# Helix, strands and loop: a worked minibinder interface on acyl dehydratase

The target is an acyl dehydratase from Gammaproteobacteria.

Target sequence: MTQDTTIGKPLGSYLTARRTIFESDICSFVNVGGLHEPLFIDMEYVKTDMPPSHQKRFAPGPFLMTMGMGLVAPMLLTVLDDVRKKQPFGLMKGMISVNADIKGPGFAGDTMQVELIPSIKSVTKSGTTLLALRHIMRNQNKDEVIDFTETLMLGPAT

Starting binder, a minibinder: MSPFDRFMRMSPIKRAYILAFFARAFALSGIPLTEETLDRGLKEYGFEVEYDPKTLRSKVNINMKL

Predicted structure:
């Protein structure tokens, strides 16, 4: 099967371990990041001024993205090895993009899990592979919370 | 104005997305996250964060420049 028949197609689906968002996680992230607007530190504000969908303690979008990356990290080498069997590549050259859509709240007490879906975005004439790693984070009710894609630049196999 | 000065003038939530990106990108490449590497990264990438405070929907696009 040629490379052209696999371009853009999902190469698998990998489920991470689950992780619960704890209040201490949100508090630590908010304080380290200086995210001190009322929606992140003032629960009276959250209960009264936020939309009905966000009137409980919720995590900032950057926390969700970082958490998703962390959930994937233990399996990433295994995923890359599996992809290499279908599209040979060499050295990791870097991450060229992240594109994220924050779709809903991550509340304290919610348990998150990421579905990771690799696909080949392109292979250049020089043999460079652009690998897309789509992360779909869902809560315990299977609601999508964040959907983000990292694009990796991988060098030629030889 | 230095890229770090421009970075510090961004909203805190935008800065958090950028740092999450570079922490990941540099870990994958074996590059330490330092003031120097962050400064270089801020020059090499574009950062677009769209945020609707009423719906709390965000779209984040971080892409390497040509």
């Amino acid at each position: 099967m040629t490379q052209d028949t696999t371009i853009g197609k999902p190469l698998g689906s990998y489920l991470t371990a689950r992780r619960t968002i704890f209040e201490s996680d949100i508090c630590s992230f908010v304080n380290v990041g200086g995210l001190h607007e009322p929606l992140f530190i003032d629960m009276e504000y959250v209960k009264t001024d936020m939309p009905p969908s966000h009137q409980k303690r919720f995590a900032p979008g950057p926390f969700l993205m970082t958490m998703g990356m962390g959930l994937v990290a233990p399996m990433l080498l295994t995923v890359l090895d599996d992809v290499r069997k279908k599209q040979p590549f060499g050295l990791m050259k870097g991450m060229i993009s992240v594109n994220a859509d924050i779709k809903g709240p991550g509340f304290a007490g919610d348990t998150m899990q990421v579905e990771l879906i690799p696909s080949i975005k392109s292979v250049t004439k020089s043999g460079t592979t652009l690998l897309a790693l789509r992360h779909i984070m869902r809560n315990q009710n299977k609601d999508e919370v964040i959907d983000f894609t990292e694009t990796l630049m991988l060098g030629p196999a030889t | 104005m230095s890229p770090f000065d421009r970075f510090m003038r961004m909203s805190p939530i935008k800065r958090a997305y950028i740092l999450a990106f570079f922490a990941r990108a540099f870990a994958l490449s074996g590059i330490p996250l330092t003031e120097e590497t962050l400064d270089r990264g801020l020059k090499e990438y574009g950062f677009e964060v769209e945020y609707d405070p009423k719906t709390l929907r965000s779209k984040v696009n971080i892409n390497m420049k040509l």

Every binding verdict below comes from a computed estimate of interface quality, and the structures are computed models too; nothing here is measured.

## The last strand and the face of helix 2

Q: S29 lies near the end of the binder's helix 2, and R57 on its second strand. In terms of predicted binding, is the S29D, R57Q variant an improvement or a regression over the starting design?

A: A large predicted regression, so the starting design remains the best design so far; only improvements are carried forward. The binder's R57 forms a salt bridge with the target's D101 and rests on K103, while Q57 only grazes I102. Glutamine has no charge to pair with D101, which probably hurts. D29 touches the target's K93 and G94 as lightly as S29 did.

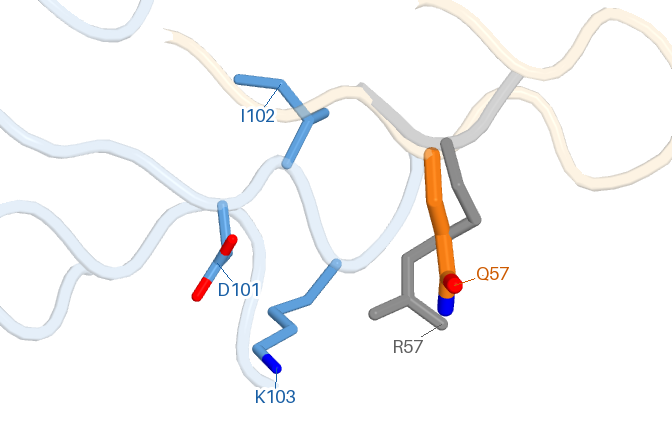
R57Q on the binder, with the old side chain gray, the new one orange, and the target's D101, I102 and K103 blue. Here and below, any dashes link polar atoms that lie close in one sampled model; a bond that most other predictions lack is treated as absent in the text.

Q: L56Y, K59Y, V60L and I62N all fall on strand 2. Is predicted binding to the target preserved?

A: No, it is much reduced, and the model no longer places the binder with confidence. Before the swaps, L56 sits against the target's M50, H54 and F58, while V60 and I62 pair backbone to backbone with A100 and V98. Four changes along one strand may be more than it tolerates, but their effects can't be separated.

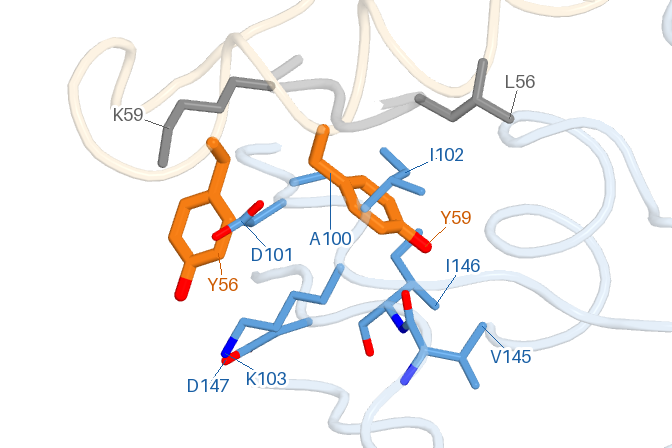
L56Y and K59Y laid onto the earlier design's pose, near the target's A100, D101, I102 and K103.

Q: A20Y on helix 2 and I62Y on strand 2: keep or toss, going by predicted binding?

A: Toss; predicted binding is far worse, and the docked position becomes uncertain. A20 lies lightly against the target's M65, T66 and M69, and I62 pairs with the backbone of V98. Tyrosine is much bulkier than alanine, so crowding at position 20 is a plausible cause, though I62Y may share the blame.

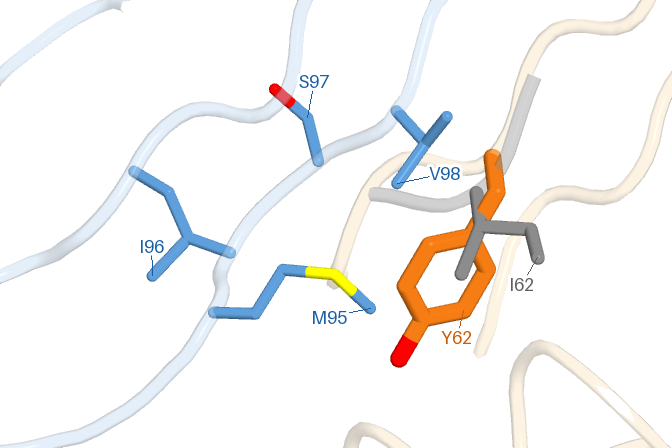
I62Y on the binder, beside the target's M95, I96, S97 and V98.

Q: F21 is on helix 2 and V60 on strand 2. How would F21Y with V60T change the predicted interaction with the target?

A: It would weaken it greatly, with no trustworthy placement left. F21 nestles against the target's M95, S97 and V98, and V60 pairs with the backbone of A100. Both swaps add a hydroxyl to a nonpolar side chain, which may suit these places poorly. The pair doesn't show which matters more.

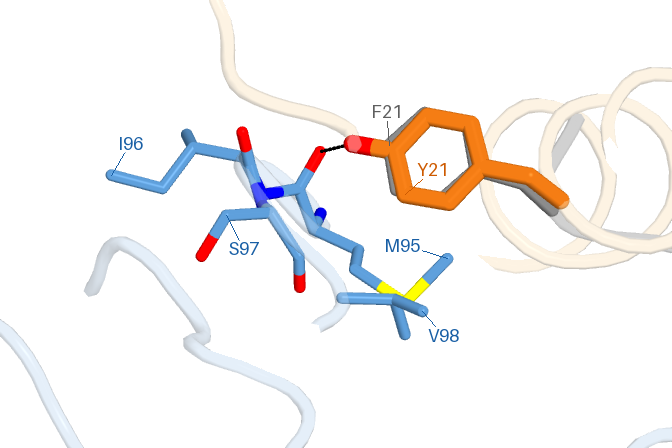
F21Y on the binder, beside the target's M95, I96, S97 and V98.

## The helix around P62 and the strand edges

Q: A20Q is on helix 2, F47A and Y51F on strand 1, and M64R on strand 2. Is the combined variant a predicted improvement or a regression over the best design so far?

A: An improvement, and all four swaps are carried forward. Q20 hydrogen-bonds to the backbone of the target's P62 and to T66, which alanine's side chain cannot do. F51 now packs on L39, R64 keeps the backbone pairing with I96, and position 47 touches nothing on the target before or after. Q20's new polar contacts are a likely contributor, but the credit can't be divided.

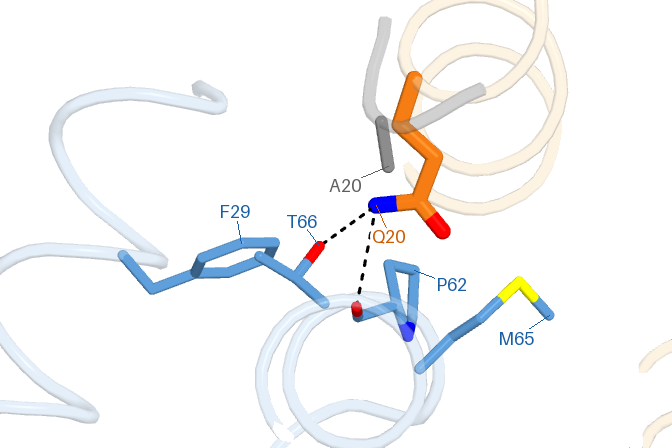
A20Q on the binder, beside the target's F29, P62, M65 and T66.

Q: Is predicted binding preserved when Y45Q on strand 1, T55D in the loop, and L56Y and R57K on strand 2 come together?

A: No, it is sharply reduced, and the pose is lost. Y45 had hydrogen-bonded to the backbone of the target's M95 and lain on I96; T55's backbone had bonded to H54; L56 had filled a site lined by M50, H54, F58 and P105. Replacing leucine with the larger, more polar tyrosine may disturb that site, but any of the four could be responsible.

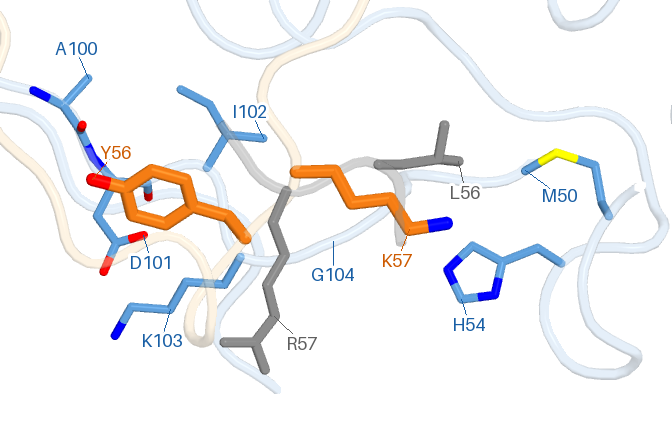
L56Y and R57K laid onto the earlier design's pose, near the target's M50, H54, D101 and K103.

Q: Y17S and F21W on helix 2, K54R in the loop, R64E on strand 2: keep or toss on predicted binding?

A: Toss; predicted binding is far worse, and the model loses its grip on the complex. Y17 had covered the target's G61, P62, M65 and I102. Serine is too small to fill that space, a likely part of the loss. The larger F21W and the charge-reversing R64E cloud the picture.

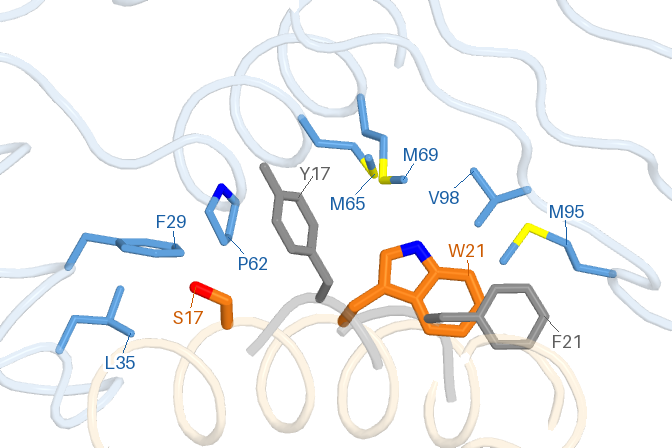
Y17S and F21W laid onto the earlier design's pose, near the target's P62, M65, M95 and V98.

Q: How would Y17H on helix 2, joined by I62T on strand 2, change the predicted interaction?

A: It would weaken it greatly, again without a dependable pose. Histidine is aromatic, but smaller and more polar than tyrosine, so it may cover the target's G61, P62, M65 and I102 less well. I62T also trades a nonpolar side chain for a polar one beside V98, so the cause stays shared.

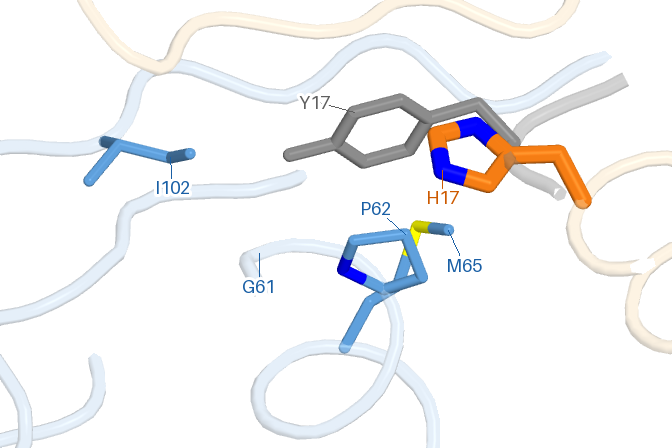
Y17H on the binder, beside the target's G61, P62, M65 and I102.

## The greasy start of helix 2 and the loop

Q: I13E is on helix 2, F51Y on strand 1, K54E in the loop and K59R on strand 2. Does this variant improve or regress predicted binding?

A: It regresses, by a wide margin, and the binder's placement becomes unreliable. I13 had packed on the target's F40 and P62, both nonpolar, so a charged glutamate there is the likeliest problem. F51Y restores the tyrosine of the starting design, and K59R keeps its positive charge beside D101.

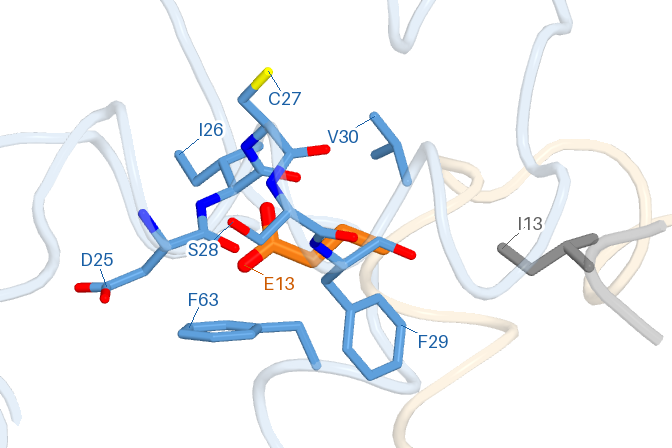
I13E laid onto the earlier design's pose, near the target's D25, I26, F29 and F63.

Q: P53V and K54E are neighbors in the binder's loop. Is predicted binding preserved?

A: No, it drops sharply, and no reliable pose remains. This is a surprise from the contacts alone: P53 only skims the target's L39 and M50, and K54 only skims M50, P51 and H54. One possibility is that valine leaves the loop less rigid than proline does, but the contacts don't settle it.

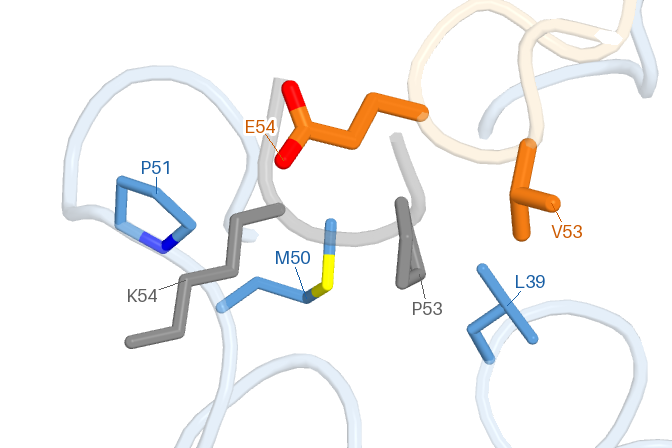
P53V and K54E laid onto the earlier design's pose, near the target's L39, M50 and P51.

Q: S11F and K54S in loops, A25S on helix 2, Y45Q on strand 1: keep or toss on predicted binding?

A: Toss; predicted binding is far worse, although this time the pose holds. S25 gains a hydrogen bond to the backbone of the target's M95, yet Q45 loses both the bond Y45 made there and its packing on I96. Losing that aromatic anchor may outweigh the gain. F11 merely brushes E37.

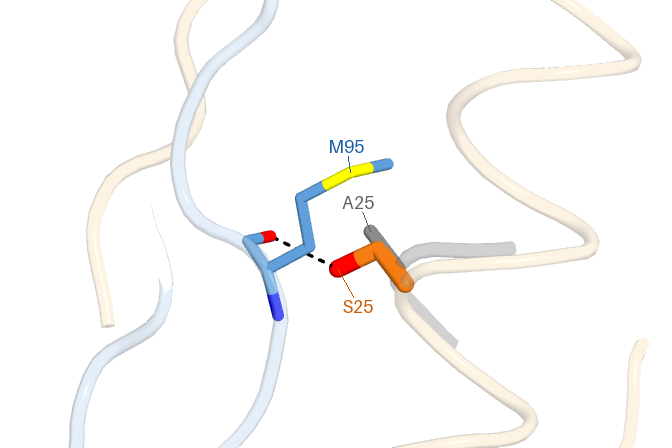
A25S on the binder, beside the target's M95.

Q: How would I13E on helix 2 and S58A on strand 2 change the predicted interaction?

A: They would weaken it greatly, and confidence in the pose disappears. As before, I13E sets a charge against the target's nonpolar F40 and P62, the likelier fault. S58 pairs backbone to backbone with I102, a bond that doesn't use the serine side chain, so the effect of S58A is harder to judge.

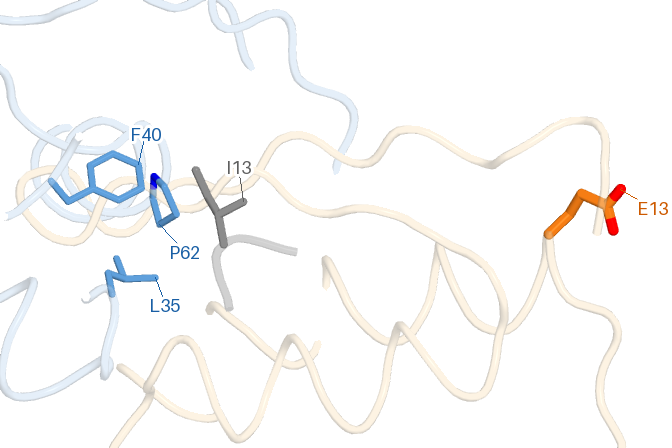
I13E laid onto the earlier design's pose, near the target's L35, F40 and P62.

Q: Y17R and L28I lie on helix 2, K54V in the loop and S58A on strand 2. Is the result a predicted improvement or a regression?

A: A large regression, with the docked arrangement lost. Arginine puts a charge where Y17's ring had met the target's G61, P62, M65 and I102, a probable source of trouble. L28I is a subtle change of shape beside M92, and nothing here isolates its effect.

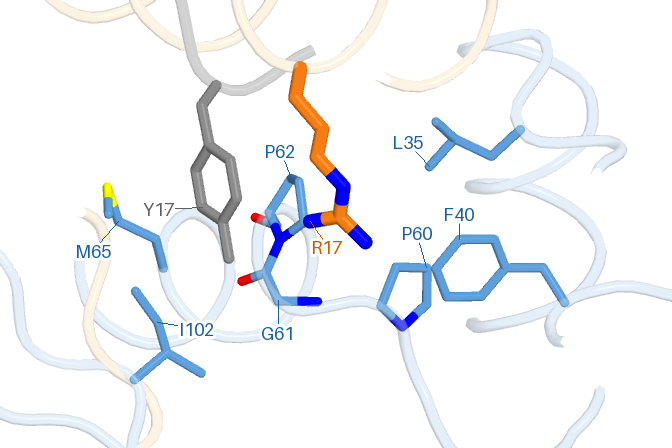
Y17R laid onto the earlier design's pose, near the target's G61, P62, M65 and I102.

## The end of helix 2 and the strand that follows

Q: Is predicted binding preserved when R24K and S29M are made on helix 2?

A: Preserved and improved, so both swaps join the best design so far. K24 keeps the salt bridge with the target's E150 and the packing on M69 and M95, as expected from a side chain with the same charge. M29 gives up serine's hydrogen bond to the backbone of K93 and packs on G94 instead. Which swap helps more is unknown.

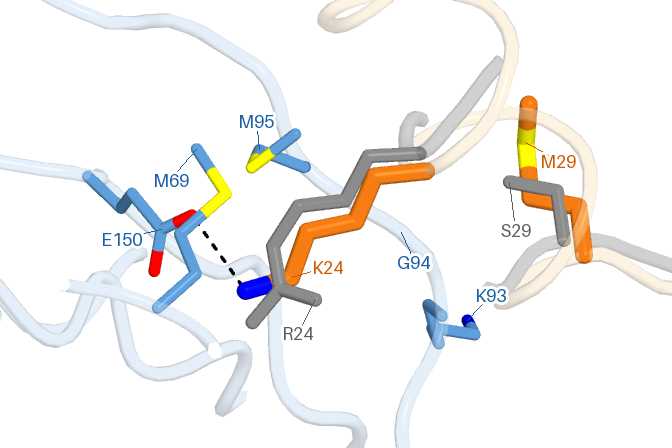
R24K and S29M on the binder, beside the target's M69, K93, G94, M95 and E150.

Q: K24E and A25G on helix 2, Y45F on strand 1, L56R on strand 2: keep or toss on predicted binding?

A: Toss; predicted binding is much worse. E24 now sits near the target's E150, and two negative charges repel, the clearest likely cost. F45 stays on I96 but loses the hydrogen bond to M95. R56 remains near M50 and H54 while giving up F58 and P105.

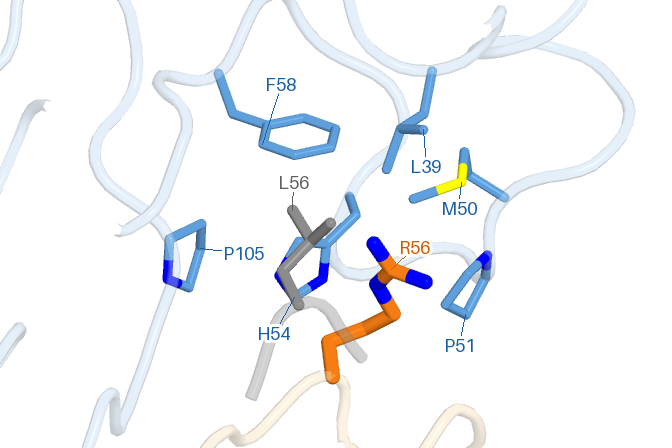
L56R on the binder, beside the target's M50, P51, H54, F58 and P105.

Q: How would Y17R on helix 2 and I62V on strand 2 change the predicted interaction?

A: They would weaken it greatly, and the pose can't be trusted. I62V is a mild trim of a nonpolar side chain beside the target's V98. Y17R again replaces an aromatic ring with a charge, so it is the more likely culprit, though not a proven one.

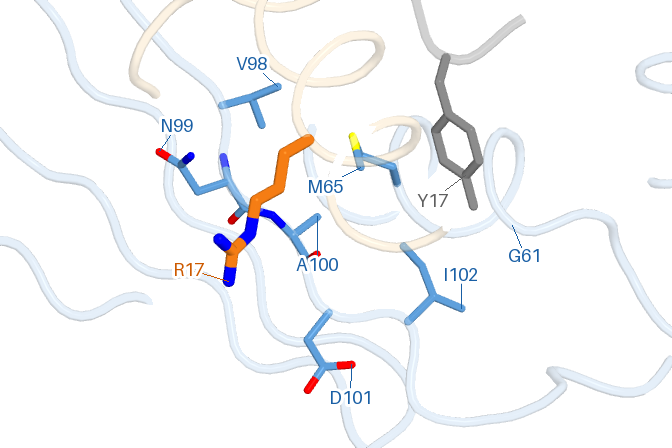
Y17R laid onto the earlier design's pose, near the target's G61, M65, D101 and I102.

Q: Does F21Y on helix 2, with T55S in the loop, improve or regress predicted binding?

A: It regresses badly, even though Y21 keeps F21's packing and adds hydrogen bonds to the backbone of the target's M95 and S97. Elsewhere, position 55 loses its backbone bond to H54, F51 leaves L39, and R57 loses its bond to the backbone of K103. These losses may matter, but the contacts don't fully explain so large a drop.

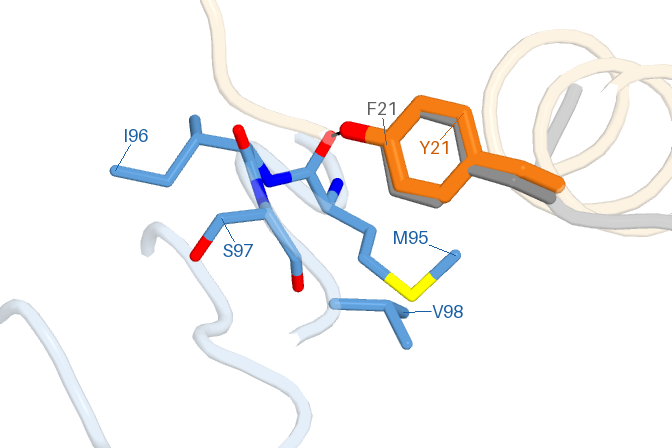
F21Y on the binder, beside the target's M95, I96, S97 and V98.

Q: Is predicted binding preserved with L28K on helix 2 and T55D in the loop?

A: No, it falls sharply. K28 gains a salt bridge with the target's E150 and packs on L152, but L28's contact with M92 goes. D55 loses the backbone bond to H54, and R57 loses its salt bridge with D101. A new charge pair evidently doesn't make up for the rest in the prediction.

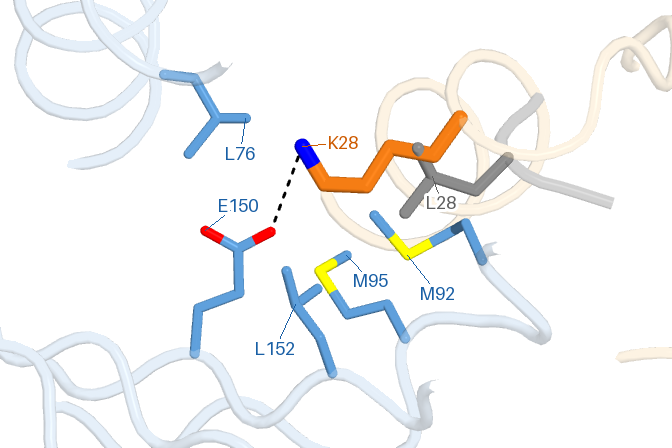
L28K on the binder, beside the target's M92, M95, E150 and L152.

## The whole interface

The best design overall is the one carrying A20Q, F47A, Y51F, M64R, R24K and S29M, predicted to bind better than the start.

Final binder: MSPFDRFMRMSPIKRAYILQFFAKAFALMGIPLTEETLDRGLKEYGAEVEFDPKTLRSKVNINRKL

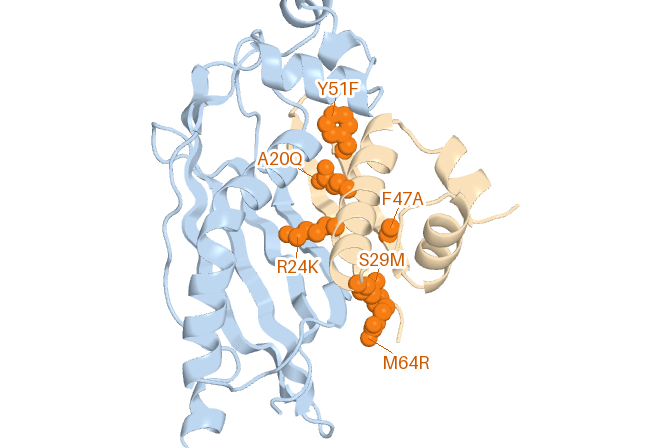
The whole final complex, target pale blue and binder pale orange, with the side chains that differ from the start as orange spheres.

## What this target wants from a binder

The predictions favor a helix with a nonpolar, partly aromatic face. I13 suits the target's F40 and P62, and both variants with glutamate there fare far worse. Y17 covers G61, P62, M65 and I102; serine, histidine and arginine all appear in losing variants. F21 belongs beside M95, S97 and V98, where neither tyrosine nor tryptophan is in a winning combination.

Around that face, polarity pays where it has a partner. Glutamine at 20 can bond to P62's backbone and T66, while a positive charge at 24 answers E150 and a negative one should be avoided. Methionine at 29 is compatible with G94.

On the strands, the predictions favor keeping Y45 for M95 and I96, nonpolar L56 for M50, H54, F58 and P105, and positive R57 near D101. The backbone pairing of positions 58, 60, 62 and 64 with the target's strand is best left undisturbed. T55 also looks worth keeping, since both aspartate and serine there come with a lost bond to H54.

One doubt covers all of this: no swap is ever tested alone, so each lesson is a lead, firmer where several variants agree and weaker where one combination speaks.